A tryptophan, the bulkiest of side chains, marked one edge of a largely helical site on the enamine deaminase RidA, a YjgF/YER057c/UK114 family protein from Actinomycetota. A 63-residue minibinder was modelled against this site. All structures and binding outcomes described here were computed, not measured.

Target sequence: MSRESVDAPGCGHATPIPAASRIGPLLASSVVAPYDVGTREVPADAGEQVANVFRRAGLILAAADAGWADVLRITFFTTGPATRDAIDRVWTEHFPDPESRPARHTQLVTLPAGMEVQCEFLAVLPA

Starting binder: QNESEDYEEAIELIVRLARSARRSGNPAAFRFHLDSLYALLKAPKKYSEEEVEALVERYLEQQ

Predicted complex (target, then binder):
């Protein structure tokens, strides 16, 4: 299997990394940043940043012909506890079945100015 | 490179996500993607609120 870069609309990076990379059934995202769609503007509201991160992850999944059911793991990177309730709310909206949720980990980190959350994900696509 | 093509592709992908959530019987995920579609259609400020609603209905026809 060869490695393929996945591009998603509005999810490009200023650095030479793709939105995600794929080898066979394995799809790994690069960093998913909380930008408003089609811009590089970060909203001040932490809840809007969380929504933006999920929205962009969804675009990347769809661009790879994948869906939320294919997600194995999401790692969130946060600057503090302010985003936790929003992450939990959007998480349960996307993964309502407690018997079928991705693995999740949250790391406390330093992020670019204005950002309170980013994520990355791993997905496994049907063969 | 072509922002108009990226815009149209993003609409298409969000519609796909919304339809998938509807097929799975997940109204919360459907609402989330519907809100994403509204946000995307409002961003360029070229459609009235009524036009945005009509476009959303057209994109998600087959309910």

The tryptophan was target W68. The binder's first helix ran from the target's P9 loop along G58, L59, A62 and A63. Its second helix set H33 against W68 and F32 among target A51, F54, R55, V90 and H94. Each variant was made from, and compared with, the best design so far, called the baseline.

## Variant 1: A29L+D35E

In the binder's second helix, A29 only grazed target E93, and D35 had no lasting partner. With both replaced, the design was expected to be a stronger binder, and it became the baseline. L29 packed against target H94, while E35 just reached R55. Leucine may have covered surface that alanine left open, although the two edits were not tested separately.

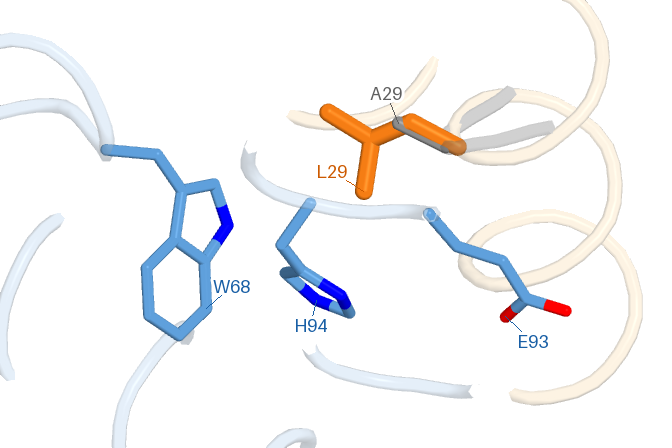
A29L beside target W68, E93 and H94, with the old side chain gray, the new one orange and target residues blue. Only one of the repeated predictions is pictured each time, with dashes for its possible hydrogen bonds; the text counts only contacts that most of the models share.

## Variant 2: L29M

Binder L29, resting on target H94, was exchanged for another hydrophobic residue. Predicted affinity decreased sharply, so leucine stayed. M29 touched both W68 and H94, and these contacts do not explain the loss. Perhaps the compact, branched leucine fitted better than the flexible methionine.

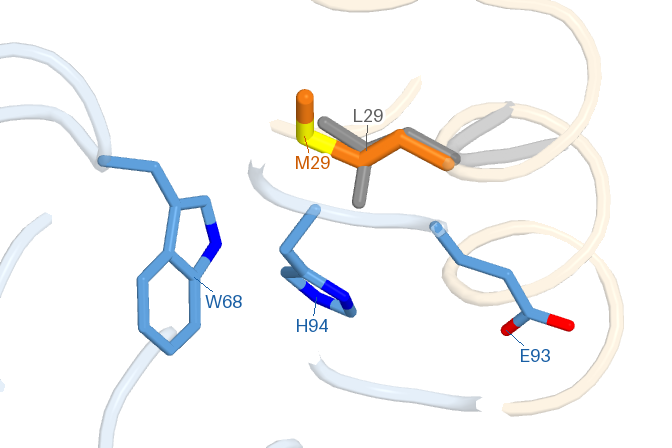
L29M with target W68, E93 and H94.

## Variant 3: D6L+N26S

Binder D6, early in the first helix, lay against target P9, and N26, in the following loop, hydrogen-bonded to the backbone of target E93. The pair of edits was predicted to be neutral and was not kept. L6 covered P9 and G10, whereas S26 made no steady contact. Either both changes mattered little, or the added packing offset the lost bond.

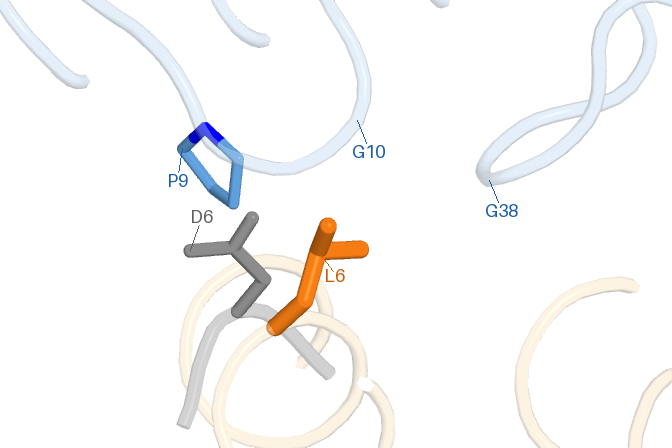
D6L next to target P9, G10 and G38.

## Variant 4: E9R+L13F+L29W

Binder E9 touched target P9, L13 nestled among P9, L59, A62 and A63, and L29 met H94. The variant was expected to be a much weaker binder and was discarded. R9 formed a salt bridge with target D7, F13 lost A62, and W29 lay on G67 and W68. The whole binder shifted, gaining contacts through F32 and A39, but its D6 and A10 left P9 and its R16 lost a salt bridge to target D65. The larger aromatic side chains may not have fitted the original pose.

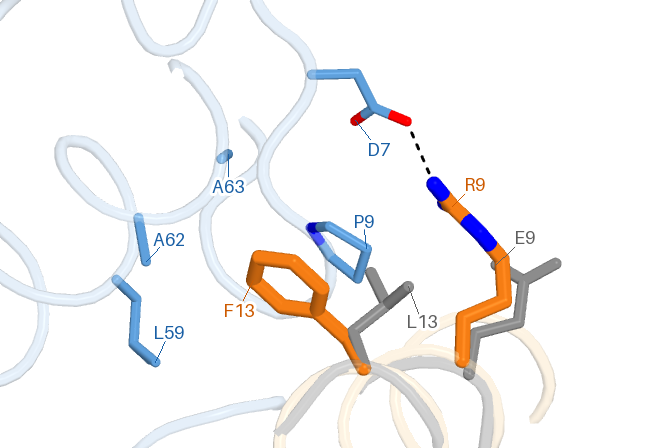
L13F and E9R with target D7, P9, L59, A62 and A63, the old binder laid onto the new pose.

## Variant 5: D6S+L13A

These edits shortened binder D6, on target P9, and L13, which spanned P9, L59, A62 and A63. They were predicted to diminish binding greatly and were dropped. S6 and A13 only brushed the target, and binder L17 lost its contact with A62. Alanine probably left a gap where leucine had filled the nonpolar patch, though D6S may have contributed.

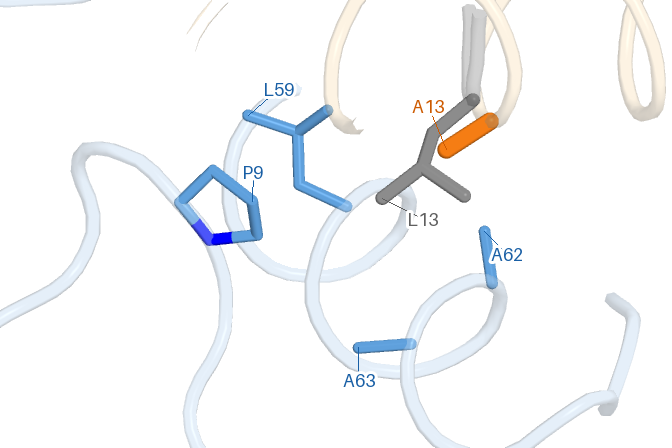
L13A facing target P9, L59, A62 and A63.

## Variant 6: F32Y+E35D+S36N

In the second helix, binder F32 sat among target A51, F54, R55, V90 and H94, E35 skimmed R55, and S36 hydrogen-bonded to that arginine. The combination was predicted to be strongly deleterious and was rejected. No reliable bound arrangement emerged. Tyrosine's hydroxyl may have been hard to bury in a largely nonpolar pocket, but the edits facing R55 could also have been responsible.

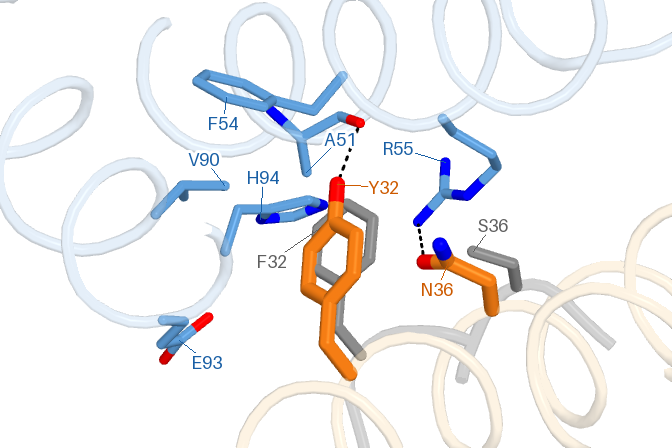
F32Y and S36N with target A51, F54, R55, V90, E93 and H94.

## Variant 7: L17A

Binder L17 extended from the first helix onto target G58 and A62. Trimming it to alanine was expected to reduce affinity severely, and leucine was retained. The complex could no longer be modelled with confidence. Glycine and alanine leave a low spot on a helix surface, which the binder probably needed a long side chain to fill.

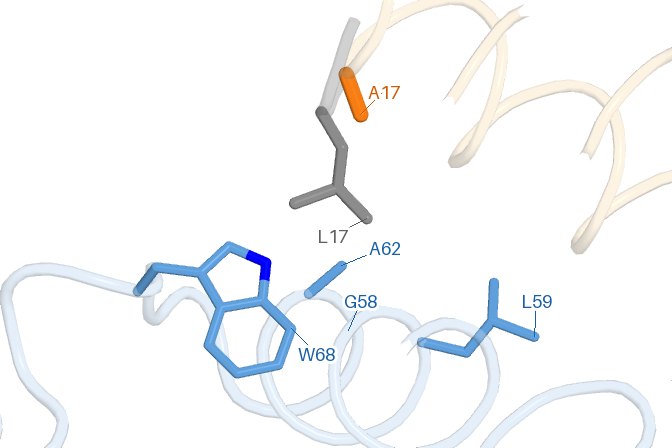
L17A near target G58, L59, A62 and W68.

## Variant 8: S36T

Binder S36 both packed against target R55 and hydrogen-bonded to it. Threonine was predicted to boost binding, and the edit entered the baseline. T36 made the same contacts, so they alone do not account for the gain. Its extra methyl group may have steadied the hydroxyl or fitted more snugly along the arginine's aliphatic stem.

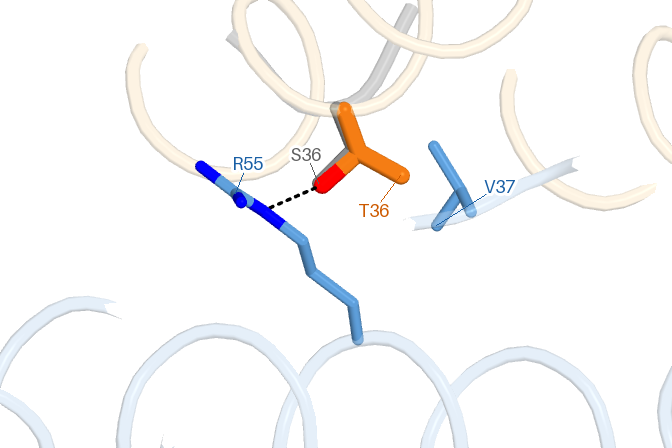
S36T beside target V37 and R55.

## Variant 9: D6E

Binder D6, against target P9, was lengthened by one methylene group. Predicted affinity was essentially unchanged, and the baseline kept aspartate. E6 still packed on P9 and found no new partner, which suggested that extra reach alone offered little at this end of the interface.

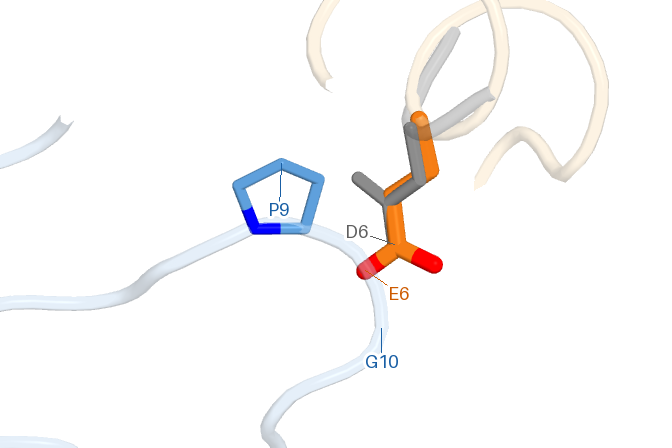
D6E with target P9 and G10.

## Variant 10: R16W+N26E+E35D

Binder R16 hydrogen-bonded to the backbone of target A62 and paired with D65. N26 bonded to the E93 backbone, and E35 lightly touched R55. The edits were expected to reduce affinity and were set aside. W16 merely packed on A62, E26 grazed H94, and D35 remained marginal. Tryptophan cannot supply arginine's charge, and glutamate cannot donate asparagine's hydrogen bond, so lost polar pairing was a plausible cause.

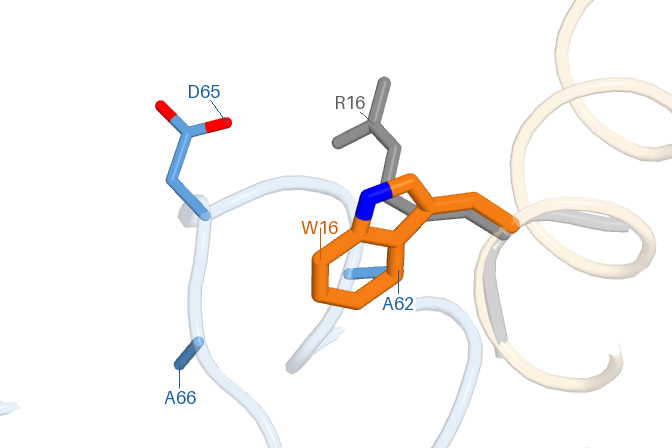
R16W near target A62, D65 and A66.

## Variant 11: A10E+L13V

Binder A10 touched target P9, one turn before L13 on the patch formed by P9, L59, A62 and A63. This design was expected to be a weaker binder and was not adopted. E10 reached L59 and hydrogen-bonded to the G10 backbone, binder Y7 engaged target G38, and binder E35 paired with R55. However, V13 lost P9 and A63, while the binder's D6–P9, R16–D65 and L17–G58 contacts with the target disappeared. The new polar bonds apparently could not compensate for a poorer seating of the first helix.

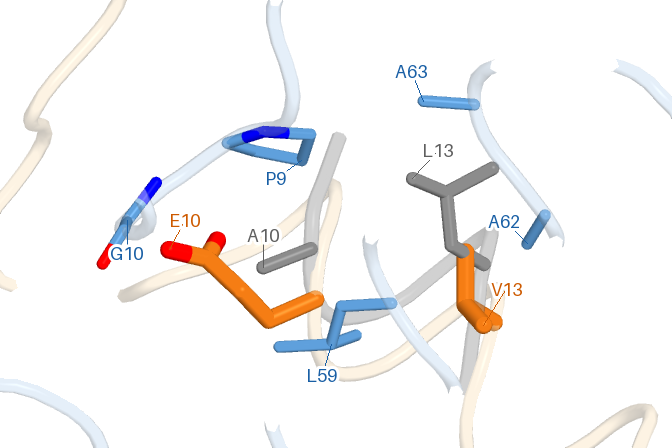
L13V and A10E with target P9, G10, L59, A62 and A63.

## Variant 12: D6F+N26R

Larger residues replaced binder D6, on target P9, and N26, bonded to the E93 backbone. Predicted affinity fell steeply, and the baseline stood. F6 spread over P9, G10 and G38, and R26 lay on target P96 without the backbone bond. That bond had also vanished in neutral variant 3, so the contacts leave the size of the drop unexplained.

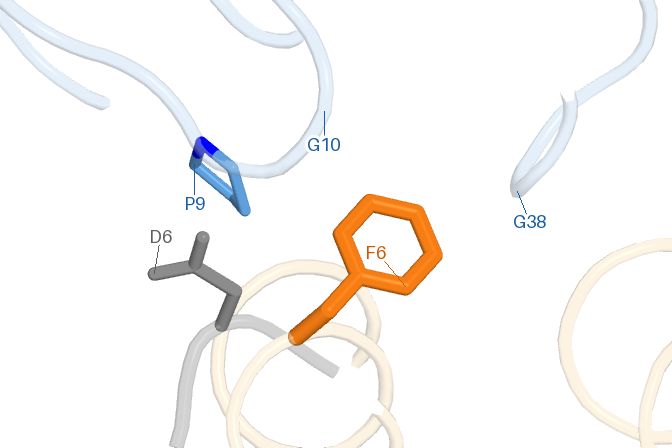
D6F beside target P9, G10 and G38.

## Variant 13: L29Q+F32R+L40V

Along the second helix, binder L29 met target H94, F32 occupied the pocket beside F54 and V90, and L40 touched V37. The three edits were predicted to be highly deleterious and were abandoned. The binder found no dependable placement. Arginine would have brought positive charge into a greasy pocket next to target R55, a likely mismatch, though the other edits also removed hydrophobic surface.

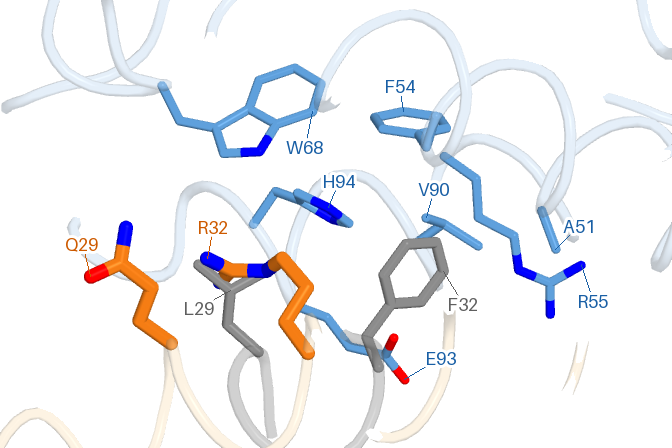
F32R and L29Q with target A51, F54, R55, W68, V90, E93 and H94.

## Variant 14: D6E+A10M+K45G

Binder D6 and A10 both touched target P9, while K45 sat in a loop with no steady target contact. Together the edits were expected to enhance affinity, and all were carried forward. M10 stretched across target P9, G10, G38 and L59, E6 hydrogen-bonded to the G10 backbone, and G45 made no contact. Since D6E alone had been neutral, methionine's broader packing was an attractive explanation, but cooperation with E6 or an effect of the loop glycine remained possible.

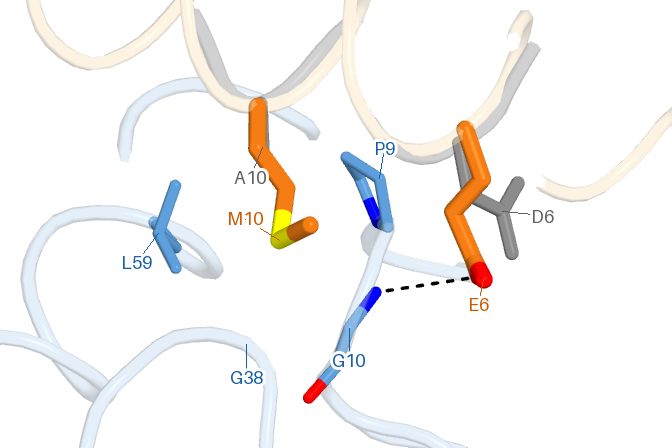
A10M and D6E with target P9, G10, G38 and L59.

## Variant 15: I14A+L60V

Binder I14 leaned on target L59, whereas L60, in the third helix, had no regular contact with the target. Shrinking both was predicted to diminish binding, and neither edit was kept. A14 hardly reached L59, and binder M10 and L13 lost that residue too. Binder L17 picked it up, and the binder's E6 and E35 gained contacts with target G10 and R55. Isoleucine may have held together the hydrophobic cluster around L59, though L60V could have affected the binder's own fold.

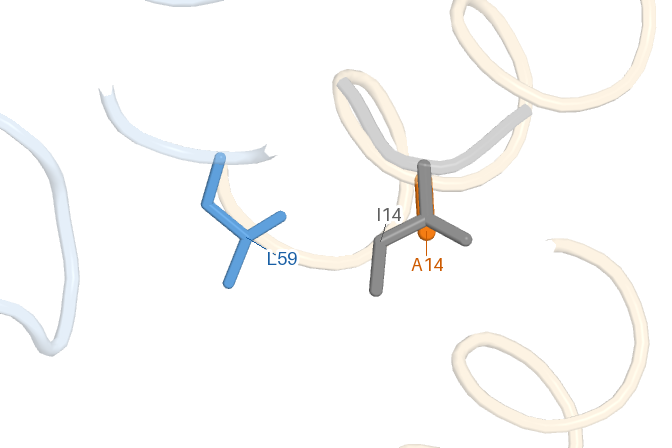
I14A opposite target L59.

## Variant 16: E6D+M10Q+L17N

Binder E6 touched target P9 and bonded to the G10 backbone, M10 covered P9, G10, G38 and L59, and L17 lay over G58 and A62. Predicted affinity decreased, leaving the baseline in place. D6 and Q10 kept only P9, N17 hydrogen-bonded to the G58 backbone, and binder H33 parted from target W68. A backbone bond was probably a poor trade for the lost nonpolar packing.

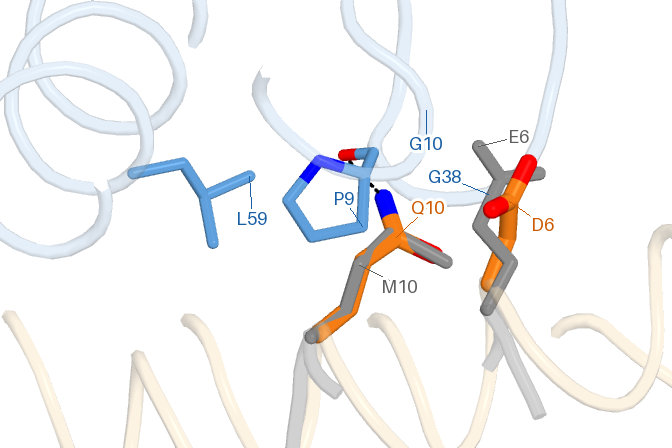
M10Q and E6D with target P9, G10, G38 and L59.

## Variant 17: L17V

Binder L17, over target G58 and A62, was changed to a shorter branched residue. The edit was predicted to be deleterious, though less so than alanine had been, and was not retained. V17 packed on L59 instead, and binder M10 lost that contact. Binder H33 gained a hydrogen bond to target H94, and T36 met V37. Together with the alanine and asparagine variants, this suggested that the position needed leucine's reach as well as its hydrophobicity.

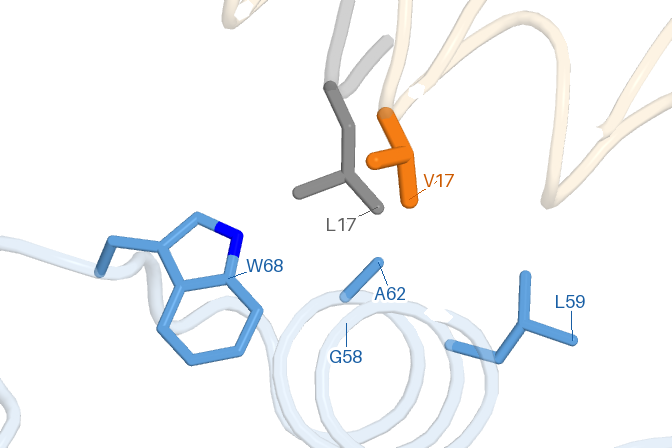
L17V near target G58, L59, A62 and W68.

## Variant 18: S24R+L41Y+E51Q

Binder S24, L41 and E51, one in each helix, all lacked steady contact with the target. The variant was expected to be a weaker binder and was passed over. R24 just brushed target A69, and Y41 and Q51 stayed clear. The contacts offered no explanation, although an effect on the binder's own packing or charge was conceivable.

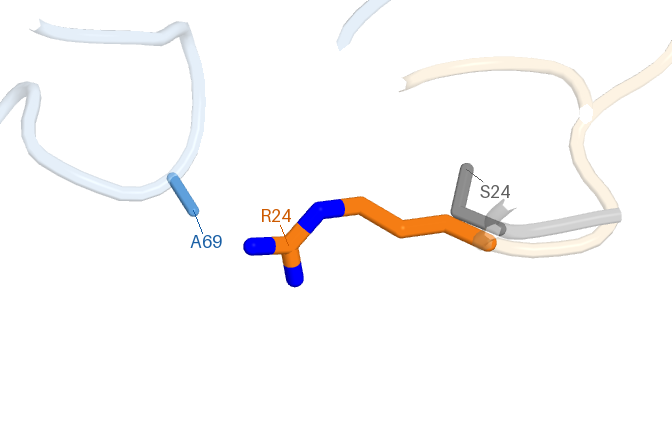
S24R near target A69.

## The resulting design

Variant 14 was the best overall, carrying D6E+A10M+A29L+D35E+S36T+K45G relative to the start. It was expected to be a much stronger binder than the starting design, and its interface was modelled with confidence. In this model binder L29 touched target W68 as well as H94.

Final binder: QNESEEYEEMIELIVRLARSARRSGNPALFRFHLETLYALLKAPGKYSEEEVEALVERYLEQQ

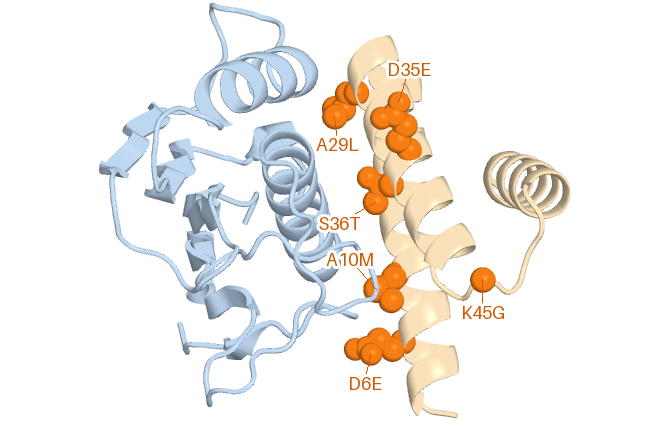
The whole final complex, with the target pale blue, the binder pale orange and side chains that differ from the start as orange spheres.

## What the target asked of a binder

The predictions favored an aliphatic face on the binder's first helix: M10 between the target's P9 loop and L59, L13 over L59, A62 and A63, I14 on L59, and L17 over G58 and A62. Leucine at 17 had the most direct support, since both single edits that shortened it lowered predicted affinity.

On the second helix, they favored leucine over methionine at 29, near target W68 and H94, and threonine over serine at 36, against R55. Phenylalanine at 32 appeared to suit the pocket by F54 and V90, although it was only changed alongside other residues. The best design also kept binder R16 paired with target D65, N26 bonded to the E93 backbone, H33 on W68 and L40 on V37. Binder position 6 tolerated either acidic residue.

The predictions argued against shortening binder residues 13, 14 and 17, adding aromatic bulk at 6, 13, 16 or 29, and placing polar groups at 32, though much of this evidence came from combined edits. New hydrogen bonds and salt bridges repeatedly failed to raise predicted affinity when the existing hydrophobic fit was disturbed.